Mutating a minibinder against V-type ATP synthase subunit F

The starting design is an 86-residue minibinder with three helices. Modelled with its target, V-type ATP synthase subunit F, it has no well-defined place on the surface.

Target: MSDHYKIAVLGDQDSVLGFKALGLDVFPAETVEEGRETLHRLARESYAIVYLTEQLAQGLAPEIARYKDDLTPAIILIPGKSGSLGIGMDNVKKSVERAVGADIL

Starting design: QKKDEEDERKIEEPLIIILDSFRERIEKAESPEDYEEVIDGGRFFKRYLREQAKDSGDEEVRDVFEIAIARVDSIIARVERLKAKQ

Here is the predicted structure of the unmutated complex.
């Protein structure tokens, strides 16, 4: 059985480049036209998940609706550039640990 | 000098964004199928994180991945309970 995981991240470069650190396939697109072409290409390449920045998604509603009923890709919206990126490792660990504790209860 | 901290920060921020996307999808879920999609995505992402943790040579980076894996497990368990109540 194939164990190849295909997850793409599509959006403006500043918002998506960091996802390379997770090993995800990153596809920069600065305009809606670029995003549309890339999204159609990713759909033909059978990506299971496409994370799409909200900024691009505003102009891609027809495409998102078109793929909503398909098995792949699952299009999941993510925020673009974050205003609070100065938070360090300690805050990340605390946020994850709190969520795990709350979810267990 | 502080290169290790920048490397950890590089993986933490994208992880937070993806983990937060699960919360948003749970809040917007209206049907058992929506919950199933969250569960499937979580399982897929967890397998992915495990592979990344195996490939890391830095213990602190591995710890970040392992914390994220635990978070995804908690999310899956919560969503399975929500789905079962539908």
């Amino acid at each position: 059985m194939s164990d190849h995981y295909k997850i793409a991240v599509l959006g403006d470069q500043d918002s998506v480049l960091g996802f390379k650190a997770l090993g995800l396939d990153v596809f920069p697109a600065e305009t809606v036209e670029e995003g549309r072409e890339t999204l159609h290409r990713l759909a033909r390449e059978s990506y299971a998940i496409v994370y799409l920045t909200e900024q691009l998604a505003q102009g891609l509603a027809p495409e998102i609706a078109r793929y909503k009923d398909d098995l792949t890709p699952a299009i999941i919206l993510i925020p673009g550039k974050s205003g609070s990126l100065g938070i360090g490792m300690d805050n990340v660990k605390k946020s994850v640990e709190r969520a795990v504790g709350a979810d267990i209860l | 000098q502080k290169k290790d901290e920048e490397d950890e920060r590089k993986i933490e921020e994208p992880l937070i964004i993806i983990l937060d996307s699960f919360r948003e999808r749970i809040e917007k879920a209206e049907s058992p199928e929506d919950y199933e999609e969250v569960i499937d995505g979580g399982r897929f992402f967890k397998r992915y994180l495990r592979e990344q943790a195996k490939d890391s040579g830095d213990e602190e980076v591995r710890d970040v991945f392992e914390i994220a894996i635990a978070r995804v497990d908690s999310i899956i368990a919560r969503v399975e309970r929500l789905k079962a109540k539908q």

All structures and changes in binding described here are computed, not measured. Each mutant is made from the template, meaning the best design so far, and is compared with it. Mutations always refer to binder residues.

1. What does E8→V/K10→M/E12→Y do to the starting design? Predicted affinity decreases. Three charged residues in helix 1 give way to uncharged, more hydrophobic ones. Such side chains generally help when they have a surface to lie against, but neither design is placed reliably enough to show one. The template stays.

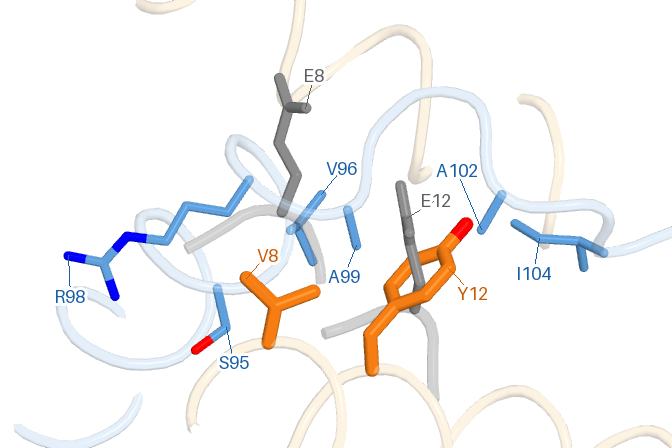
E12→Y and E8→V near target V96, R98 and I104, with the old binder laid onto the new pose, old side chains in gray, new ones in orange and target residues in blue. The close-ups each come from a single predicted structure, whose polar contacts are dashed; the text counts only contacts that most of the models share.

2. How does P14→I/R71→L fare? The pair is predicted to be deleterious and is dropped. It removes a proline from helix 1 and a positive charge from helix 3, putting an aliphatic side chain in each place. The binder's position remains uncertain, so contacts cannot explain the loss.

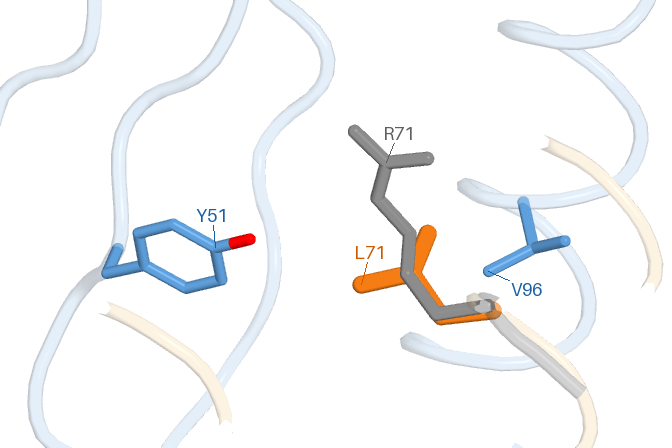
R71→L near target Y51 and V96, with the old binder laid onto the new pose.

3. What follows from E12→K/P14→L/S74→A? The modelled interface deteriorates. Helix 1 has a charge reversed and its proline replaced, while helix 3 loses a hydroxyl. Leucine and alanine both suit helices, yet no dependable docking emerges, and the template is unchanged.

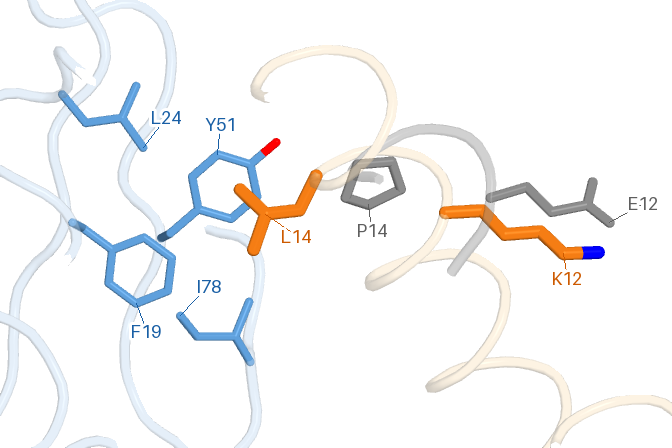
P14→L and E12→K near target F19, L24, Y51 and I78, with the old binder overlaid on the new pose.

4. What about P14→V alone? Predicted affinity decreases, and the mutant, still without a settled position, is discarded. Proline usually disturbs a helix, but isoleucine, leucine and valine have now each appeared at this helix 1 site in a poorer mutant. Only for valine can the loss be assigned to the position itself.

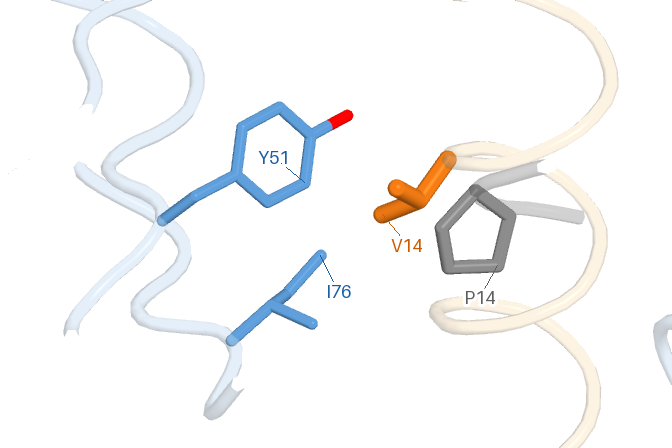
P14→V near target Y51 and I76, with the old binder overlaid on the new pose.

5. How does the design respond to I18→P/S74→Y? The modelled interface deteriorates, so neither mutation is kept. A second proline may distort helix 1, and tyrosine adds bulk to helix 3, but there are no trustworthy contacts to implicate either.

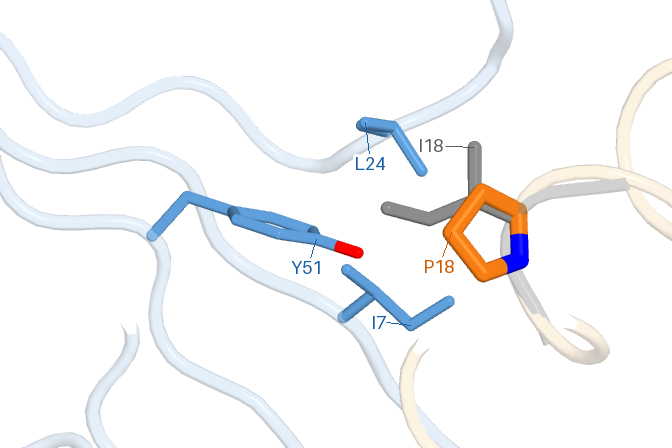
I18→P near target I7, L24 and Y51, with the old binder superposed on the new pose.

6. What is the effect of L15→Q/E51→N/R71→A? This set is predicted to be deleterious. Helix 1 trades a hydrophobic side chain for a polar one, and helices 2 and 3 each lose a charge. The docking is unresolved, as is the cause, and the template stays.

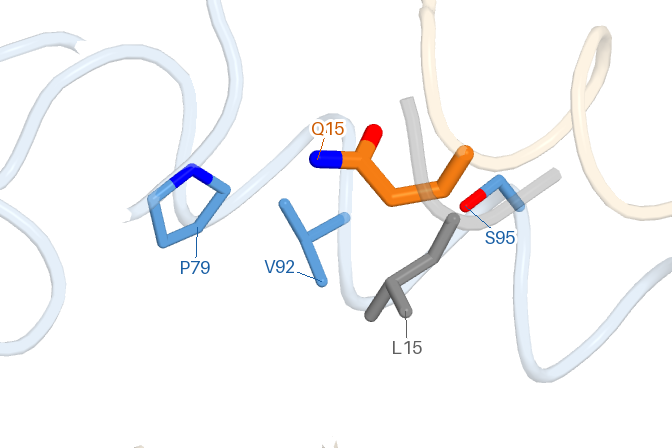
L15→Q near target P79, V92 and S95, with the old binder superposed on the new pose.

7. What happens with R9→W/I18→Y/R78→N? Predicted affinity decreases. Helix 1 gains two large aromatic rings, and helices 1 and 3 each give up an arginine. Aromatic residues often anchor interfaces, but these produce no definite placement, and the mutant is set aside.

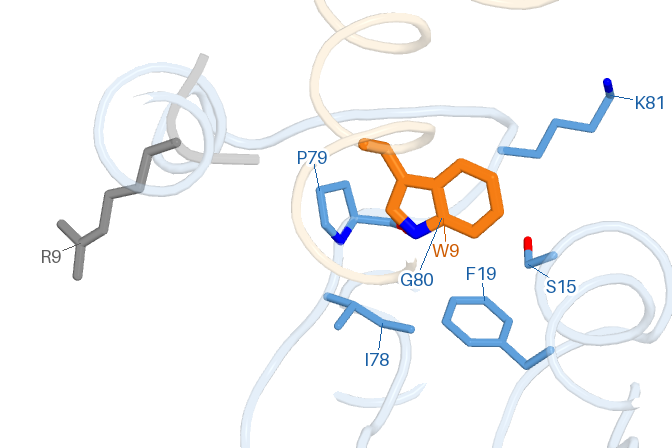
R9→W near target F19, I78, P79 and K81, with the old binder laid onto the new pose.

8. How does E12→L/I18→E compare with the template? The modelled interface deteriorates, and the pair is dropped. In effect, an acidic residue and a hydrophobic one change places along helix 1. With both designs poorly located on the target, the loss cannot be traced to a contact.

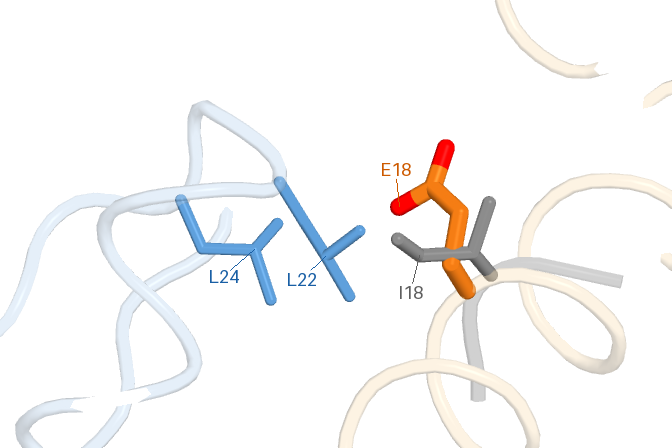
I18→E near target L22 and L24, with the old binder laid onto the new pose.

9. What does F44→L change? It is predicted to be about neutral. This helix 2 position loses its ring but stays hydrophobic, and the binder still finds no clear site. The starting design remains the template.

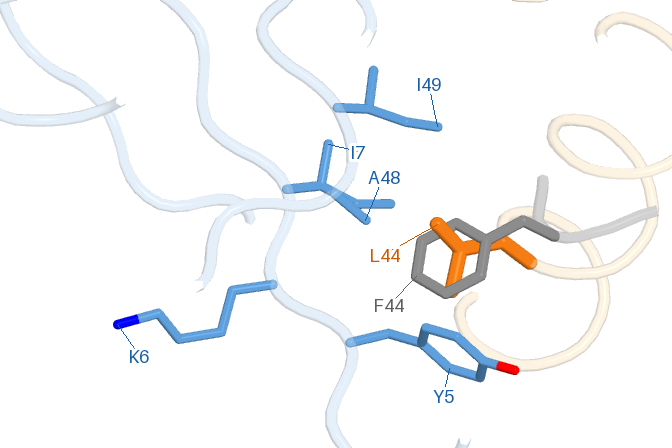
F44→L near target Y5, I7, A48 and I49.

10. What comes of E12→P/Y48→E? Predicted affinity decreases, and the mutant is not kept. Proline enters helix 1, while an acid replaces an aromatic ring in helix 2. Either could be costly, but the uncertain placement offers no way to tell.

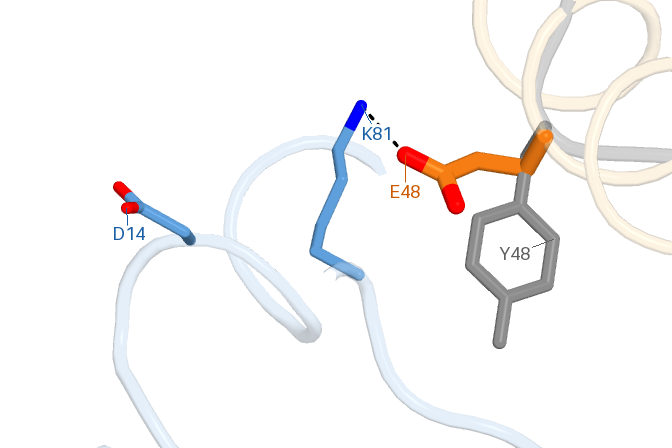
Y48→E near target D14 and K81, with the old binder overlaid on the new pose.

11. How does D40→H/Y48→H fare? Predicted affinity increases greatly, and the binder now takes a definite position. In helix 2, H48 lies against target I7, G23 and L24 and forms a hydrogen bond with the backbone of target L22. Histidine may fit here because its compact ring combines packing with polar nitrogens that can meet an exposed backbone. Binder H40, on the same helix, makes no consistent contact, although losing the aspartate's charge could still matter. Neither mutation is tested alone, and both enter the template.

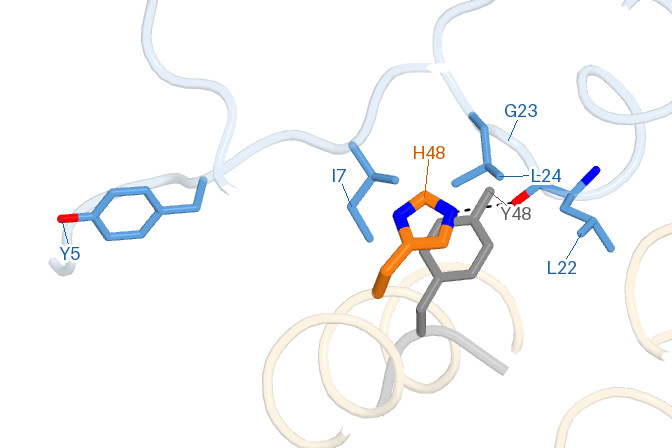
Y48→H with target I7, L22, G23 and L24.

12. What happens with K3→A/F44→V? The modelled interface improves, and this mutant becomes the template. Binder F44 touches target Y5 and A48, whereas V44 keeps both and adds target I7 and I49. The short, branched side chain may let helix 2 sit closer to these hydrophobic strand residues. Leucine was about neutral here, but in a binder with no settled position, so the comparison is weak. Position 3 in helix 1 has no lasting contact before or after, though an indirect contribution cannot be excluded.

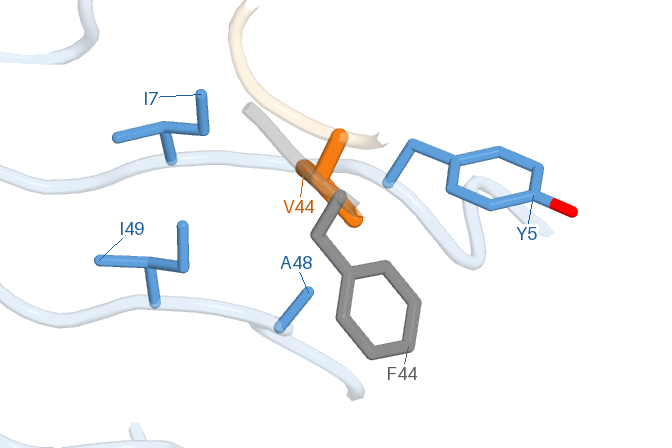
F44→V with target Y5, I7, A48 and I49.

13. What is the effect of E33→K/E37→K/F65→Y? The set is predicted to be beneficial. Neither helix 2 glutamate engages the target consistently, but K33 rests against target D69, and K37 lies along target D70 and L71 while hydrogen bonding to the backbone of target K68 and D70. Binder H40 also gains contact with target L71. Lysines plausibly suit this aspartate-bearing loop better than glutamates do. In helix 3, Y65 meets target L22 just as F65 does. The credit cannot be divided, and all three mutations are carried forward.

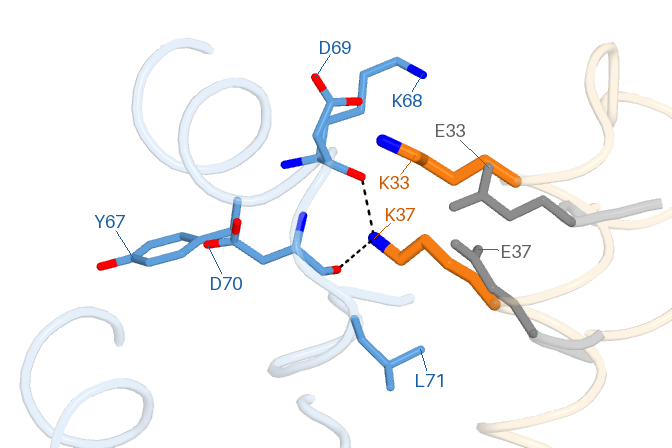
E37→K and E33→K with target K68, D69, D70 and L71.

14. What follows from L15→K/H40→F? Predicted affinity decreases, so the template stays. In helix 2, F40 keeps histidine's contact with target L71 and also reaches target A48 and T72. In helix 1, however, L15 sits against target L22, which K15 only grazes. Binder Y65 also loses its packing with that leucine and instead hydrogen bonds to the backbone of target A21. The loss of hydrophobic cover around target L22 may outweigh the new contacts, though F40 cannot be judged separately.

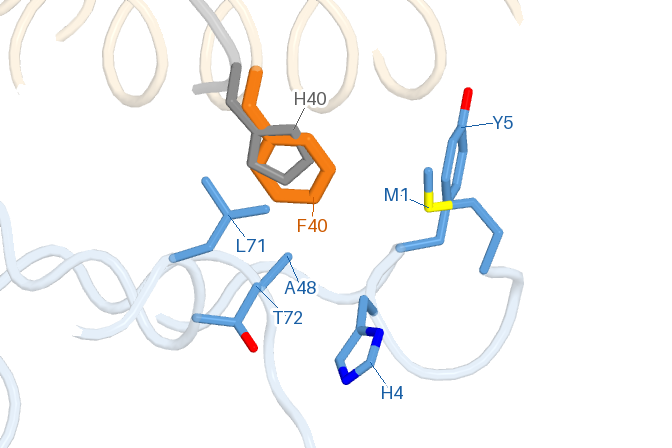
H40→F with target Y5, A48, L71 and T72.

15. What does Y65→Q do? The modelled interface deteriorates, and tyrosine is retained. Its ring reaches from helix 3 to target L22, whereas glutamine makes no stable contact and the binder shifts. Phenylalanine also makes the contact, which suggests that the ring matters more than the hydroxyl.

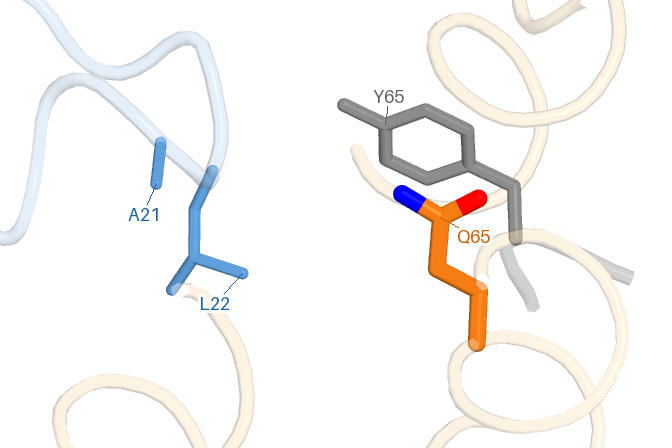
Y65→Q with target A21 and L22.

16. How does the design respond to R25→F? Predicted affinity increases, and the mutation is kept. Both side chains reach from helix 1 to target I76, but phenylalanine offers this hydrophobic strand residue a nonpolar ring with no charge to accommodate. The binder shifts, bringing its F22 against target I49 and I76 and its H40 against target Y5. In exchange, binder K37 loses its hydrogen bond to the backbone of target D70, binder V44 leaves target I49, and binder R47 leaves target Y5. Better hydrophobic packing around target I76 probably outweighs these losses.

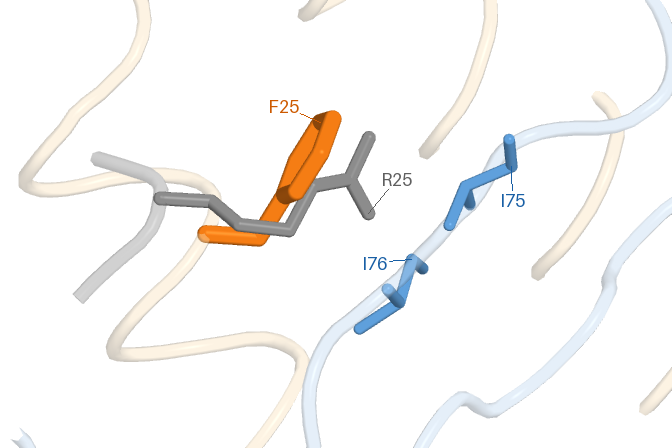
R25→F with target I75 and I76.

The best design overall is mutant 16, which carries K3→A/R25→F/E33→K/E37→K/D40→H/F44→V/Y48→H/F65→Y. Its interface is modelled with confidence, and its predicted affinity is far higher than that of the starting design.

Final design: QKADEEDERKIEEPLIIILDSFREFIEKAESPKDYEKVIHGGRVFKRHLREQAKDSGDEEVRDVYEIAIARVDSIIARVERLKAKQ

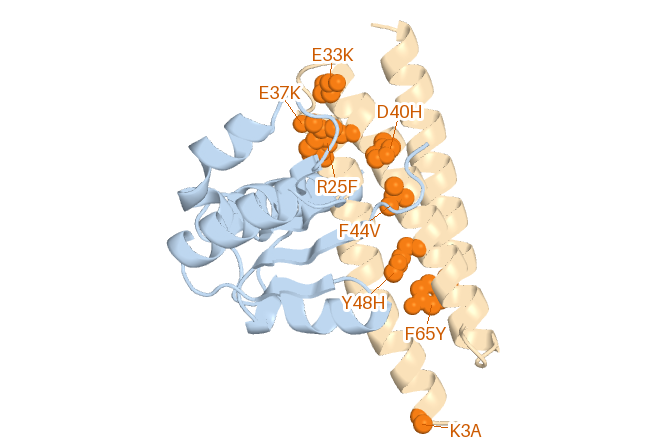
The whole final complex, with the target in pale blue, the binder in pale orange and side chains that differ from the start as orange spheres.

What does this target want from a binder? The predictions favor a broad hydrophobic face on helix 1. Binder I11, P14 and L15 gather around target L22, while binder P14, I17 and I18 cover target F19. Binder F22 and F25 meet target I76, and phenylalanine in place of arginine at 25 is the only gain isolated by a single mutation.

On helix 2, they favor hydrophobic side chains at 44 and 45, here valine and phenylalanine, against target I7. These are flanked by histidines, with binder H40 against target Y5, A48 and L71, and binder H48 hydrogen bonding to the backbone of target L22. Lysines at 33 and 37 face the target loop from K68 to L71, where binder E30 adds a salt bridge to target K68. The helix 2 gains all come from combined mutations, so each individual preference is an inference.

The predictions argue against glutamates facing that loop, valine in place of binder P14, and flexible polar side chains at 15 or 65 that uncover target L22. A ring at 65 is favored over glutamine where tested, although it is not among the final design's main contacts. Adding hydrophobic residues is not enough in itself: the favored ones sit against a matching nonpolar patch on the target.